Designing a minibinder against a Sphingobacterium cytidylyltransferase

The target is 2-C-methyl-D-erythritol 4-phosphate cytidylyltransferase from Sphingobacterium, an enzyme of the non-mevalonate pathway to isoprenoids. The site centres on a helix that displays both hydrophobic and charged side chains, together with the loop and strand that follow it.

Target sequence: MNFVIIVAAGTGSRMNSDLPKQFLDINGVPVIMHTIDCFQQSSVISEVILIISKEMEQFWMDLCLKRQYNTAVHLAFGGSTRFESVKNGLAYIQENFELRTSDYIAVHDGARPIVSDSLIARAFQGAYTHKAIVLAQKSIESVRVGNSTSNSATDRNHIWLVQTPQVFHADLLLQAYRQKEDPLFTDDASVVEKMGNRIYIVEGDAKNIKITYPQDLQIAQFYLNLIKK

Starting binder, 78 residues: PDEYSVNAVKEVIRLFETKPGATALSDVRMIFFATKNYESMKVMYEAYLIVFKYYPDPSDKGKGIKELRELLEEVLAS

The predicted pose of the binder on its target:
């Protein structure tokens, strides 16, 4: 089975909005519903686990009623950090499914509403071979390393900008999340990498943006309109 | 009356009577998400809210079951 954990427990403070960013609309549809639909429509995905904050449970249920959004999504609840939220999603999978050595788990940002079926399929195909993969793209900008008063150029051809989904063999990801949370963990791949595992890169997609700032909503709307004919 | 809603509310009552509160709440959410008809979704949302109100304390299950049976009576009368 192929699982996806969609992480949507954050507050989105950089959006300057009372409502968390994953619940803001693009083309009249909440970001999180666009994201869920990407995986529900995939022929590769068996089960979808949505992680929201516990405080948002009733809001989510009410929103689904108002939008008449019926979907086969499992609901689990986030913790105080992204690490704890992913760990809670993994606990949900372990408690509700019999995991097998042929099973894979993707982790995906709820604020990434533009993920093609072909991209999802390539990510899983990479994980079938390499057990641990990230989607990533090379920088189109020149890159400097350091701080504002002390920095140097680096070869951007060796710089990869990571995206999600990130896809892992289920046993590997479960083992990785038994580690104590570490401030150096920046993504799920960094958690797995700390155990000494190699991370394989699969080419990502420029349209697979993470909605982080208010202007990203308009950018995402533009991309969604381009792929709908 | 709406046969789907009648059967679904009966199932919620059975789940809440027989399962730990948190497990019952999780099952009720799944029934809500599987419900396609909007009028039935409204009924299932009310069932969810009743279970949500009473699931934290096992001593409150009787109150929850009573309210779910009242909801069932409303659905049967519609």
């Amino acid at each position: 089975m192929n699982f996806v954990i969609i992480v949507a427990a954050g507050t989105g403070s950089r959006m300057n909005s009372d409502l968390p960013k994953q619940f803001l609309d693009i083309n009249g549809v909440p970001v999180i519903m666009h994201t869920i639909d990407c995986f529900q429509q995939s022929s590769v995905i068996s089960e979808v686990i949505l992680i929201i904050s516990k405080e948002m449970e009733q809001f989510w249920m009410d929103l689904c009623l108002k939008r008449q959004y019926n979907t086969a999504v499992h609901l689990a609840f986030g913790g105080s950090t992204r690490f704890e939220s992913v760990k809670n999603g993994l606990a949900y999978i372990q408690e509700n499914f019999e995991l097998r050595t042929s099973d894979y788990i993707a982790v995906h940002d709820g604020a990434r509403p533009i993920v093609s079926d072909s991209l999802i399929a390539r990510a899983f195909q990479g994980a079938y071979t390499h057990k641990a993969i990230v989607l990533a793209q090379k920088s189109i900008e020149s890159v400097r390393v350091g701080n504002s008063t002390s920095n140097s150029a680096t070869d951007r051809n060796h710089i990869w900008l990571v995206q999600t989904p990130q896809v892992f063999h289920a046993d590997l990801l479960l083992q990785a999340y038994r580690q104590k949370e570490d401030p150096l963990f920046t993504d799920d791949a960094s958690v797995v990498e700390k155990m000494g595992n190699r991370i394989y890169i699969v080419e990502g997609d420029a349209k697979n943006i993470k909605i982080t700032y208010p202007q990203d909503l308009q950018i995402a709307q533009f991309y969604l309109n381009l792929i709908k004919k | 009356p709406d046969e789907y809603s009648v059967n679904a509310v009966k199932e919620v009552i059975r789940l809440f009577e027989t399962k730990p509160g948190a497990t019952a709440l999780s099952d009720v959410r799944m029934i809500f998400f599987a419900t396609k008809n909007y009028e039935s979704m409204k009924v299932m949302y009310e069932a969810y809210l009743i279970v949500f109100k009473y699931y934290p304390d096992p001593s409150d299950k009787g109150k929850g079951i009573k309210e779910l049976r009242e909801l069932l009576e409303e659905v049967l009368a519609s």

All structures and effects on binding described here are computational predictions, and none has been measured.

In the starting model, binder helices 2 and 3 form the interface. The binder's Phe32, Phe33, Tyr38, Met41 and Tyr45 cover a hydrophobic patch made of target Met61, Cys64 and Leu65. Beside it, binder Arg29, Tyr48, Phe52 and Tyr55 meet the target's polar Lys54, Glu57 and Gln58. Each candidate adds edits to the template, meaning the best binder so far, and is compared with it. Edits carry forward only when a candidate becomes the template.

1. How does the starting design respond to M30Y + F32I + L49M + Y55M? It ranks far worse. In the template, binder Met30 lies against target His74, Phe32 covers the hydrophobic patch, Leu49 grazes target Gln58, and Tyr55 hydrogen-bonds to target Lys54. The candidate cannot be placed reliably, so its contacts are unknown. Losing the ring at 32 or the hydroxyl at 55 could matter, but the edits cannot be judged separately.

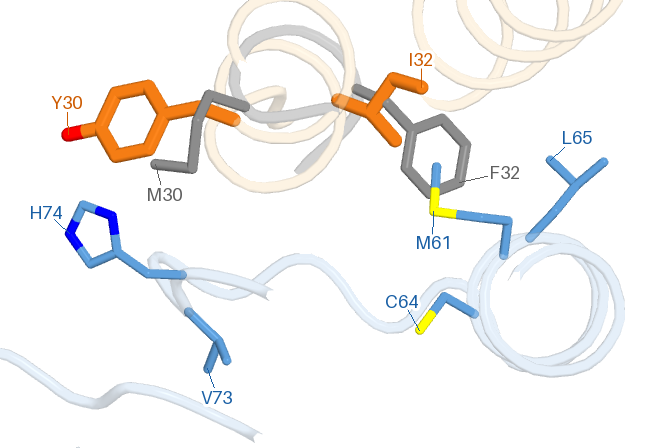
F32I and M30Y, overlaid on the template's pose near target Met61, Cys64, Leu65 and His74, with old side chains gray, new ones orange and target residues blue. Only one of the repeated predictions is pictured each time, with dashes for its possible hydrogen bonds; the text follows the consensus of the predictions, so the two can differ.

2. What comes of P1M + R29Y + Y38E + M41K? This candidate ranks far worse, and its position on the target is uncertain. Binder Pro1 has no lasting contact to lose. Arg29, however, forms a salt bridge with target Glu57 that tyrosine cannot reproduce. Binder Tyr38 and Met41 both rest against target Leu65 and Gln68, and both become charged, so there are several possible causes.

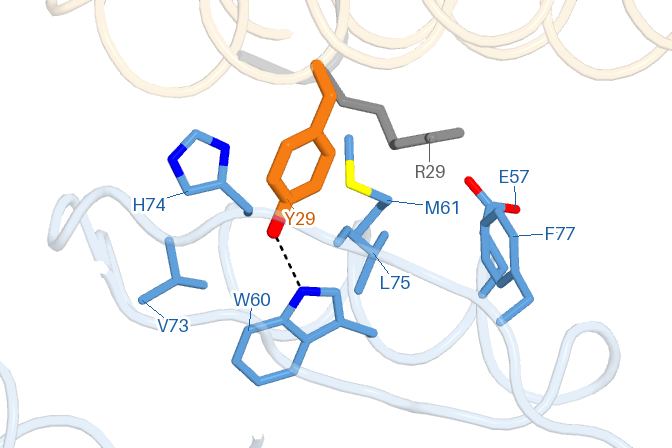
R29Y, with target Glu57, Met61, Leu75 and Phe77.

3. Where does S5L + F33Q rank? It ranks worse than the template. Binder position 5 makes no steady contact as either serine or leucine. Gln33 keeps the backbone hydrogen bond to target Thr71 but gives up the phenylalanine's packing against target Met61 and Cys64. That lost hydrophobic cover is the likeliest cost, since no new contact replaces it.

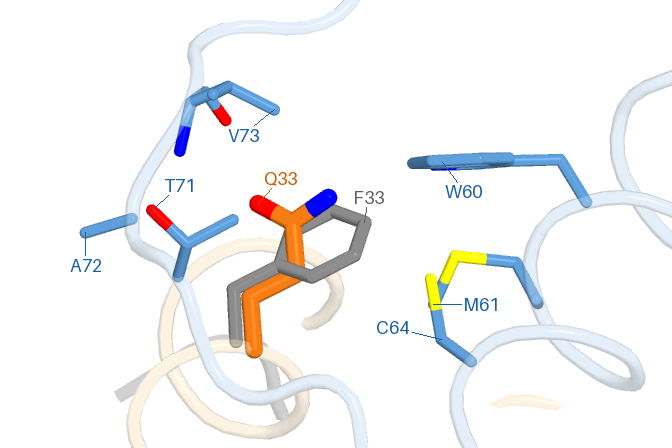
F33Q, with target Met61, Cys64 and Thr71.

4. What is the effect of F32W + Y38H + Y48R + F52N? The result ranks far worse, with no dependable model of the complex. In the template, binder Phe32 and Tyr38 share target Leu65, while Tyr48 and Phe52 lie along target Glu57 and Gln58, with Tyr48 also hydrogen-bonding to the glutamate. An arginine near that glutamate looks reasonable by charge, but reshaping so many aromatic contacts together probably spoils the fit.

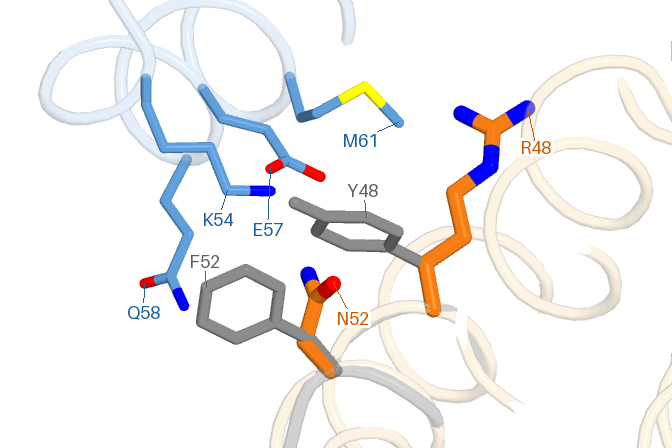
Y48R and F52N, overlaid on the template's pose near target Lys54, Glu57, Gln58 and Met61.

5. How does L15F + S26E + F33Q + A34K fare? It ranks better and becomes the template. Binder Ser26 only brushes target Tyr92, whereas the longer Glu26 lies against it and forms a hydrogen bond. Lys34 reaches target Ala72, which the alanine does not, and position 15 stays out of contact. Gln33 again gives up target Met61 and Cys64 and keeps its backbone bond to target Thr71, but now also nestles against that threonine and hydrogen-bonds to the backbone of target Val73. Since F33Q also appears in candidate 3, its value may depend on its neighbours, or the other edits may outweigh its cost.

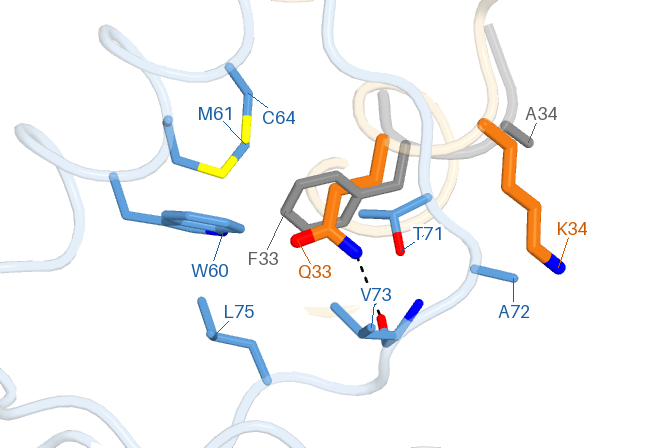
F33Q and A34K, with target Met61, Thr71, Ala72 and Val73.

6. What happens with S5L + M41K? The pair ranks better, and both edits carry forward. Binder Met41 touches target Leu65 and Gln68. Lys41 keeps the leucine contact and hydrogen-bonds to target Asn70 and the backbone of Tyr69, a role that suits a hydrocarbon stem with an amino tip. Elsewhere, binder Gln33 gains target Ala72, binder Lys42 gains target Leu65, and binder Arg29 is no longer near the like charge of target Lys54. The contact with target His74 and the backbone bond to target Thr71 are lost. Leu5 has no steady contact, so Lys41 is the likelier contributor, although it does not rescue candidate 2.

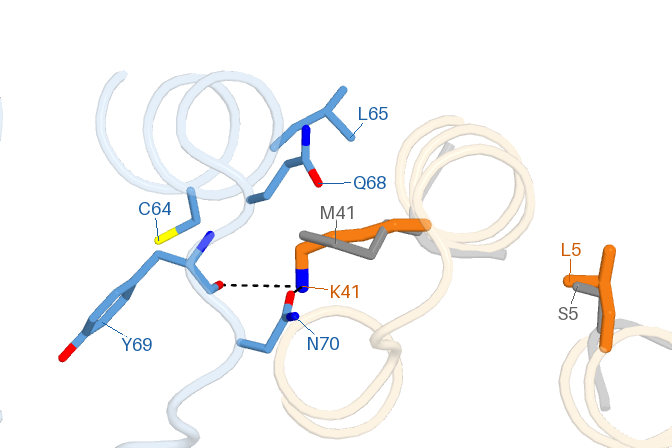
M41K and S5L, with target Leu65, Gln68, Tyr69 and Asn70.

7. Does Y38V + K42Y change the ranking? It ranks far worse and yields no trustworthy pose. Binder Tyr38 and Lys42 both touch target Leu65 in the template, and Tyr38 extends to target Gln68. Valine is shorter and less favourable in a helix, while tyrosine adds bulk at 42. Either could disturb this end of helix 3.

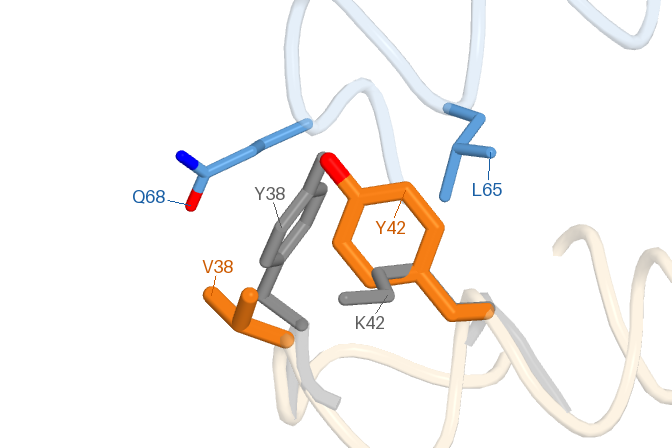
K42Y and Y38V, overlaid on the template's pose near target Leu65 and Gln68.

8. How does Q33L + Y38L + F52H + K53Q compare with the template? It ranks far worse. Binder Leu33 keeps target Ala72 and adds Cys64, but loses the hydrogen bond to target Val73. Leu38 retains only target Gln68, and binder Lys42 also leaves target Leu65. His52 trades packing along target Glu57 and Gln58 for a hydrogen bond to the latter, while position 53 remains uninvolved. Thinner cover over the target's Leu65 may be part of the penalty.

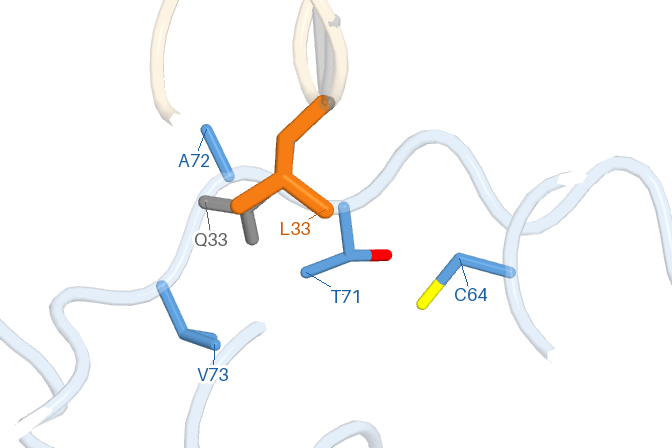
Q33L, with target Cys64, Thr71, Ala72 and Val73.

9. What does R14K + E26D + Q33F + P58G do? The candidate ranks far worse. Binder Asp26 has glutamate's charge but less reach, and it loses the hydrogen bond to target Tyr92, only skimming that residue and Asn96. Phe33 spreads over target Met61, Cys64, Thr71 and Ala72 without bonding to Val73. Binder Lys34 leaves target Ala72, and binder Leu49 replaces Tyr48 against target Gln58. The lost hydrogen bonds are plausible causes. Binder positions 14 and 58 make no steady contact, although glycine could loosen helix 4.

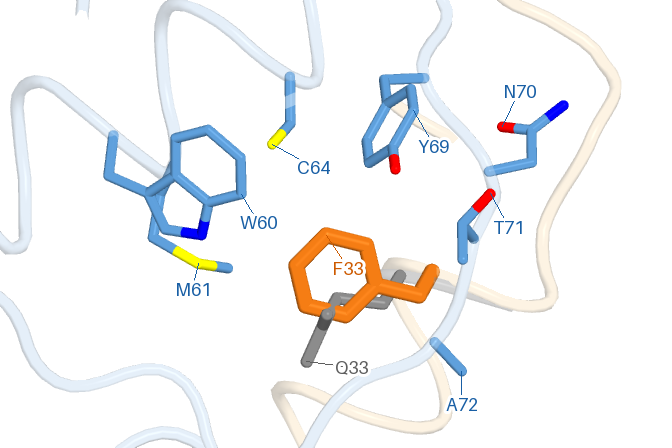
Q33F, with target Met61, Cys64, Thr71 and Ala72.

10. Where does L25R + Q33F + Y38P + V43M land? It ranks far worse. Binder Leu25 hardly reaches target Glu57, whereas Arg25 forms a salt bridge with it but also approaches the positive target Lys54. Phe33 again exchanges a hydrogen bond for broader packing, and position 43 stays off the target. Pro38 loses target Leu65, scarcely meets Gln68 and may distort its own helix. Binder Lys34 and Lys36 also let go of target Ala72 and Asn70, respectively. The added contacts apparently cannot offset these losses.

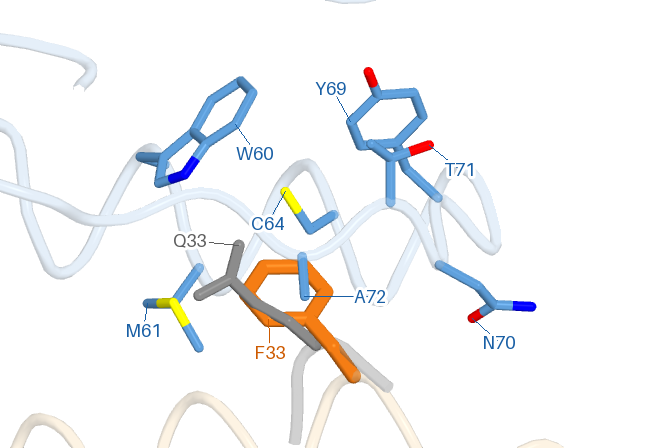
Q33F, with target Met61, Cys64, Asn70, Thr71 and Ala72.

11. What follows from R29M + Y45M? The design ranks far worse and has no reliable docking position. In the template, binder Arg29 pairs with target Glu57 and lies against Met61 and Leu75, while binder Tyr45 spans target Met61, Asp62 and Leu65. Methionine offers neither the charge nor the broad ring, which suggests that hydrophobicity alone is insufficient at one or both positions.

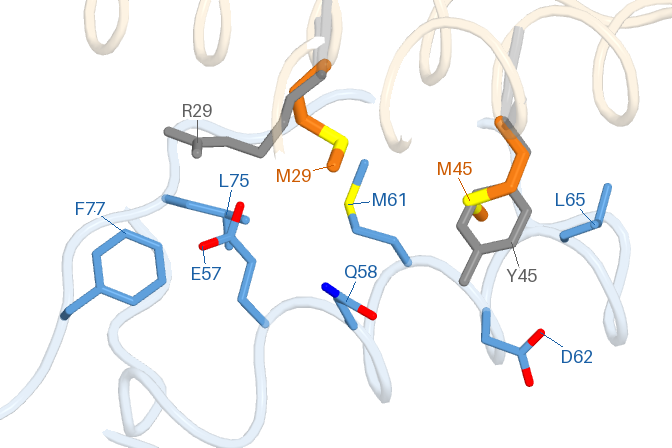
Y45M and R29M, overlaid on the template's pose near target Glu57, Met61, Asp62 and Leu65.

12. How does R29Q + K34Y turn out? It ranks far worse, leaving the binding geometry unresolved. Neutral glutamine cannot keep binder Arg29's salt bridge to target Glu57, and tyrosine puts a ring where binder Lys34 meets target Ala72. Together with candidates 2 and 11, this points to a need for the arginine, although none of them changes it alone.

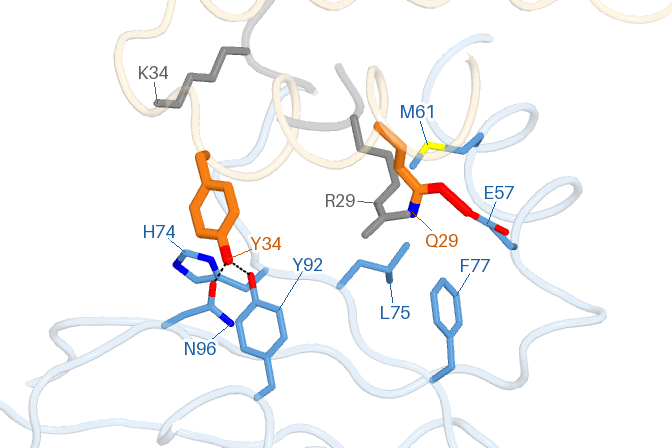
R29Q and K34Y, with target Glu57, Met61, His74 and Leu75.

13. What is the outcome of Q33V + Y48H + L49V + F52Y? This combination ranks far worse, and its contacts cannot be assigned. Valine has no polar group to replace binder Gln33's bond to target Val73, and histidine may fall short of target Glu57, which binder Tyr48 reaches. Binder Leu49 and Phe52 both border target Gln58, the leucine only lightly. The contacts do not single out a cause.

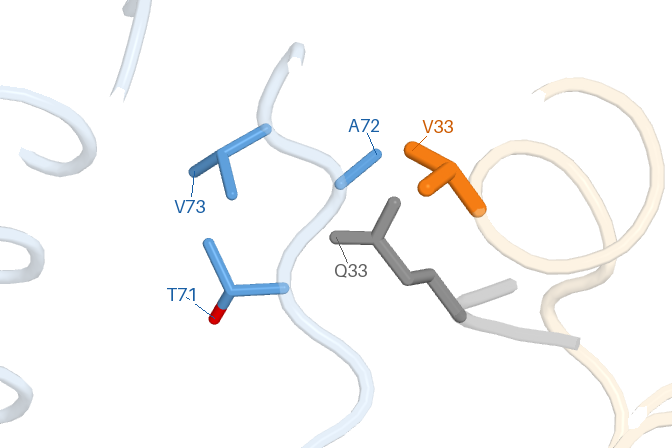
Q33V, with target Thr71, Ala72 and Val73.

14. What if Q33F + K41M restores two starting residues? The candidate ranks worse. Binder Phe33 contacts target Met61, Cys64 and the loop from Asn70 to Ala72, and Met41 rests against target Leu65 and Gln68. The hydrogen bonds to target Tyr69, Asn70 and Val73 disappear, as do the loop contacts of binder Lys34 and Lys36. This edge of the site seems to favour side chains that combine packing with hydrogen bonding.

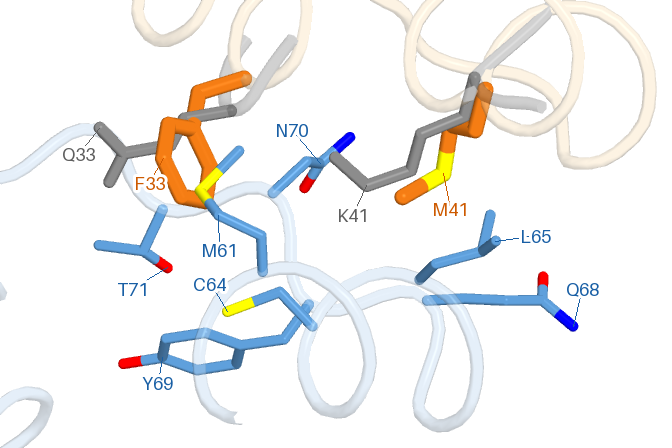
Q33F and K41M, with target Met61, Cys64, Leu65, Tyr69 and Asn70.

15. How does the template take L25F + R29M + F32I + K42M? The edited design ranks far worse and cannot be positioned with confidence. Binder Leu25 has only a glancing contact with target Glu57, but Arg29 supplies the salt bridge, Phe32 covers the hydrophobic patch and Lys42 touches target Leu65. R29M and F32I also occur in candidates 11 and 1, respectively, so both are suspects.

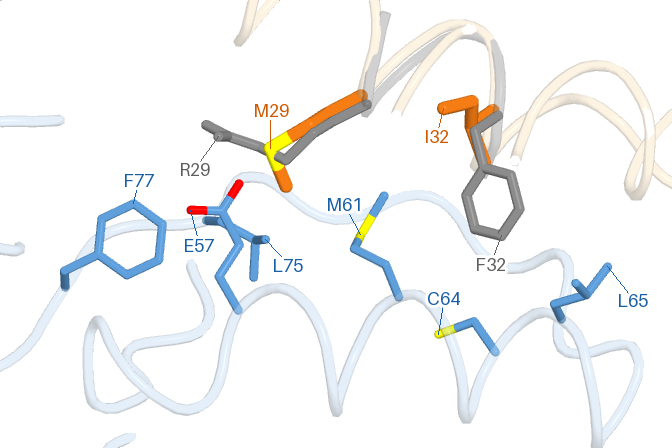
R29M and F32I, overlaid on the template's pose near target Glu57, Met61, Cys64 and Leu65.

16. What results from P1M + R14E + Q33Y + E74K? It ranks better and becomes the template. Binder positions 1, 14 and 74 have no steady target contact before or after. Tyr33 gives up glutamine's bond to the target's Val73 backbone, but lies against target Met61, Thr71, Ala72 and Val73 and hydrogen-bonds to target Trp60. Binder Met30 regains target His74, while binder Lys34 and Tyr48 lose target Ala72 and Gln58, respectively. Tyrosine's combination of a ring and a polar tip is the likeliest explanation, though the edit is not tested alone.

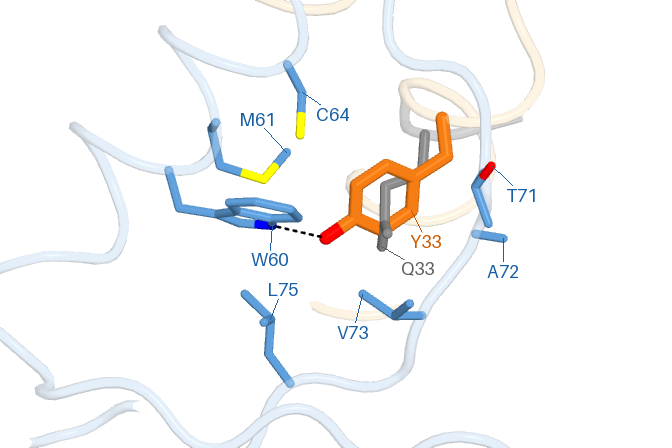
Q33Y, with target Trp60, Met61, Thr71, Ala72 and Val73.

Candidate 16 is the best design overall. It ranks far better than the start, has a confidently predicted interface, and carries P1M + S5L + R14E + L15F + S26E + F33Y + A34K + M41K + E74K.

Final binder: MDEYLVNAVKEVIEFFETKPGATALEDVRMIFYKTKNYESKKVMYEAYLIVFKYYPDPSDKGKGIKELRELLEKVLAS

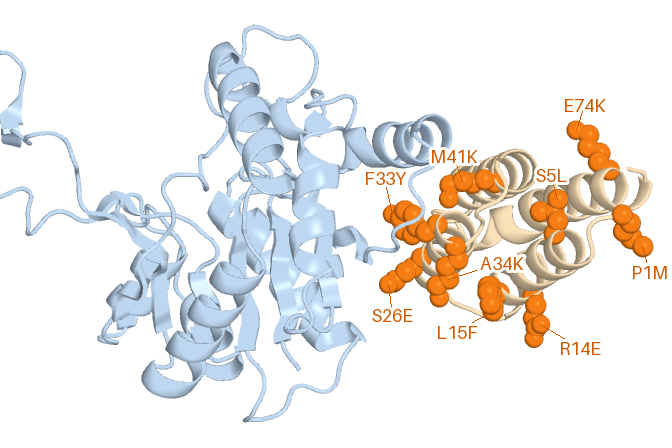
The whole final complex, with the target pale blue, the binder pale orange and side chains that differ from the start shown as orange spheres.

Against this target, the predictions favour an aromatic core, with binder Phe32, Tyr38 and Tyr45 over the target's Met61, Cys64 and Leu65 patch. Next to it, they favour a long positive side chain at binder position 29 to pair with target Glu57. Binder Tyr48 and Tyr55 hydrogen-bond to target Glu57 and Lys54, respectively, and binder Leu49 and Phe52 lie against target Gln58.

Around the rim, the preferred side chains both pack and hydrogen-bond: glutamate at 26 for target Tyr92, tyrosine at 33 for target Trp60, and lysine at 41 for target Leu65 and Asn70. The predictions disfavour candidates that remove the charge at 29, replace the aromatics at 32, 38, 45, 48, 52 or 55, shorten Glu26 to aspartate, or swap Gln33 for a purely hydrophobic residue. Because every candidate combines edits, each of these preferences for a single position is an inference.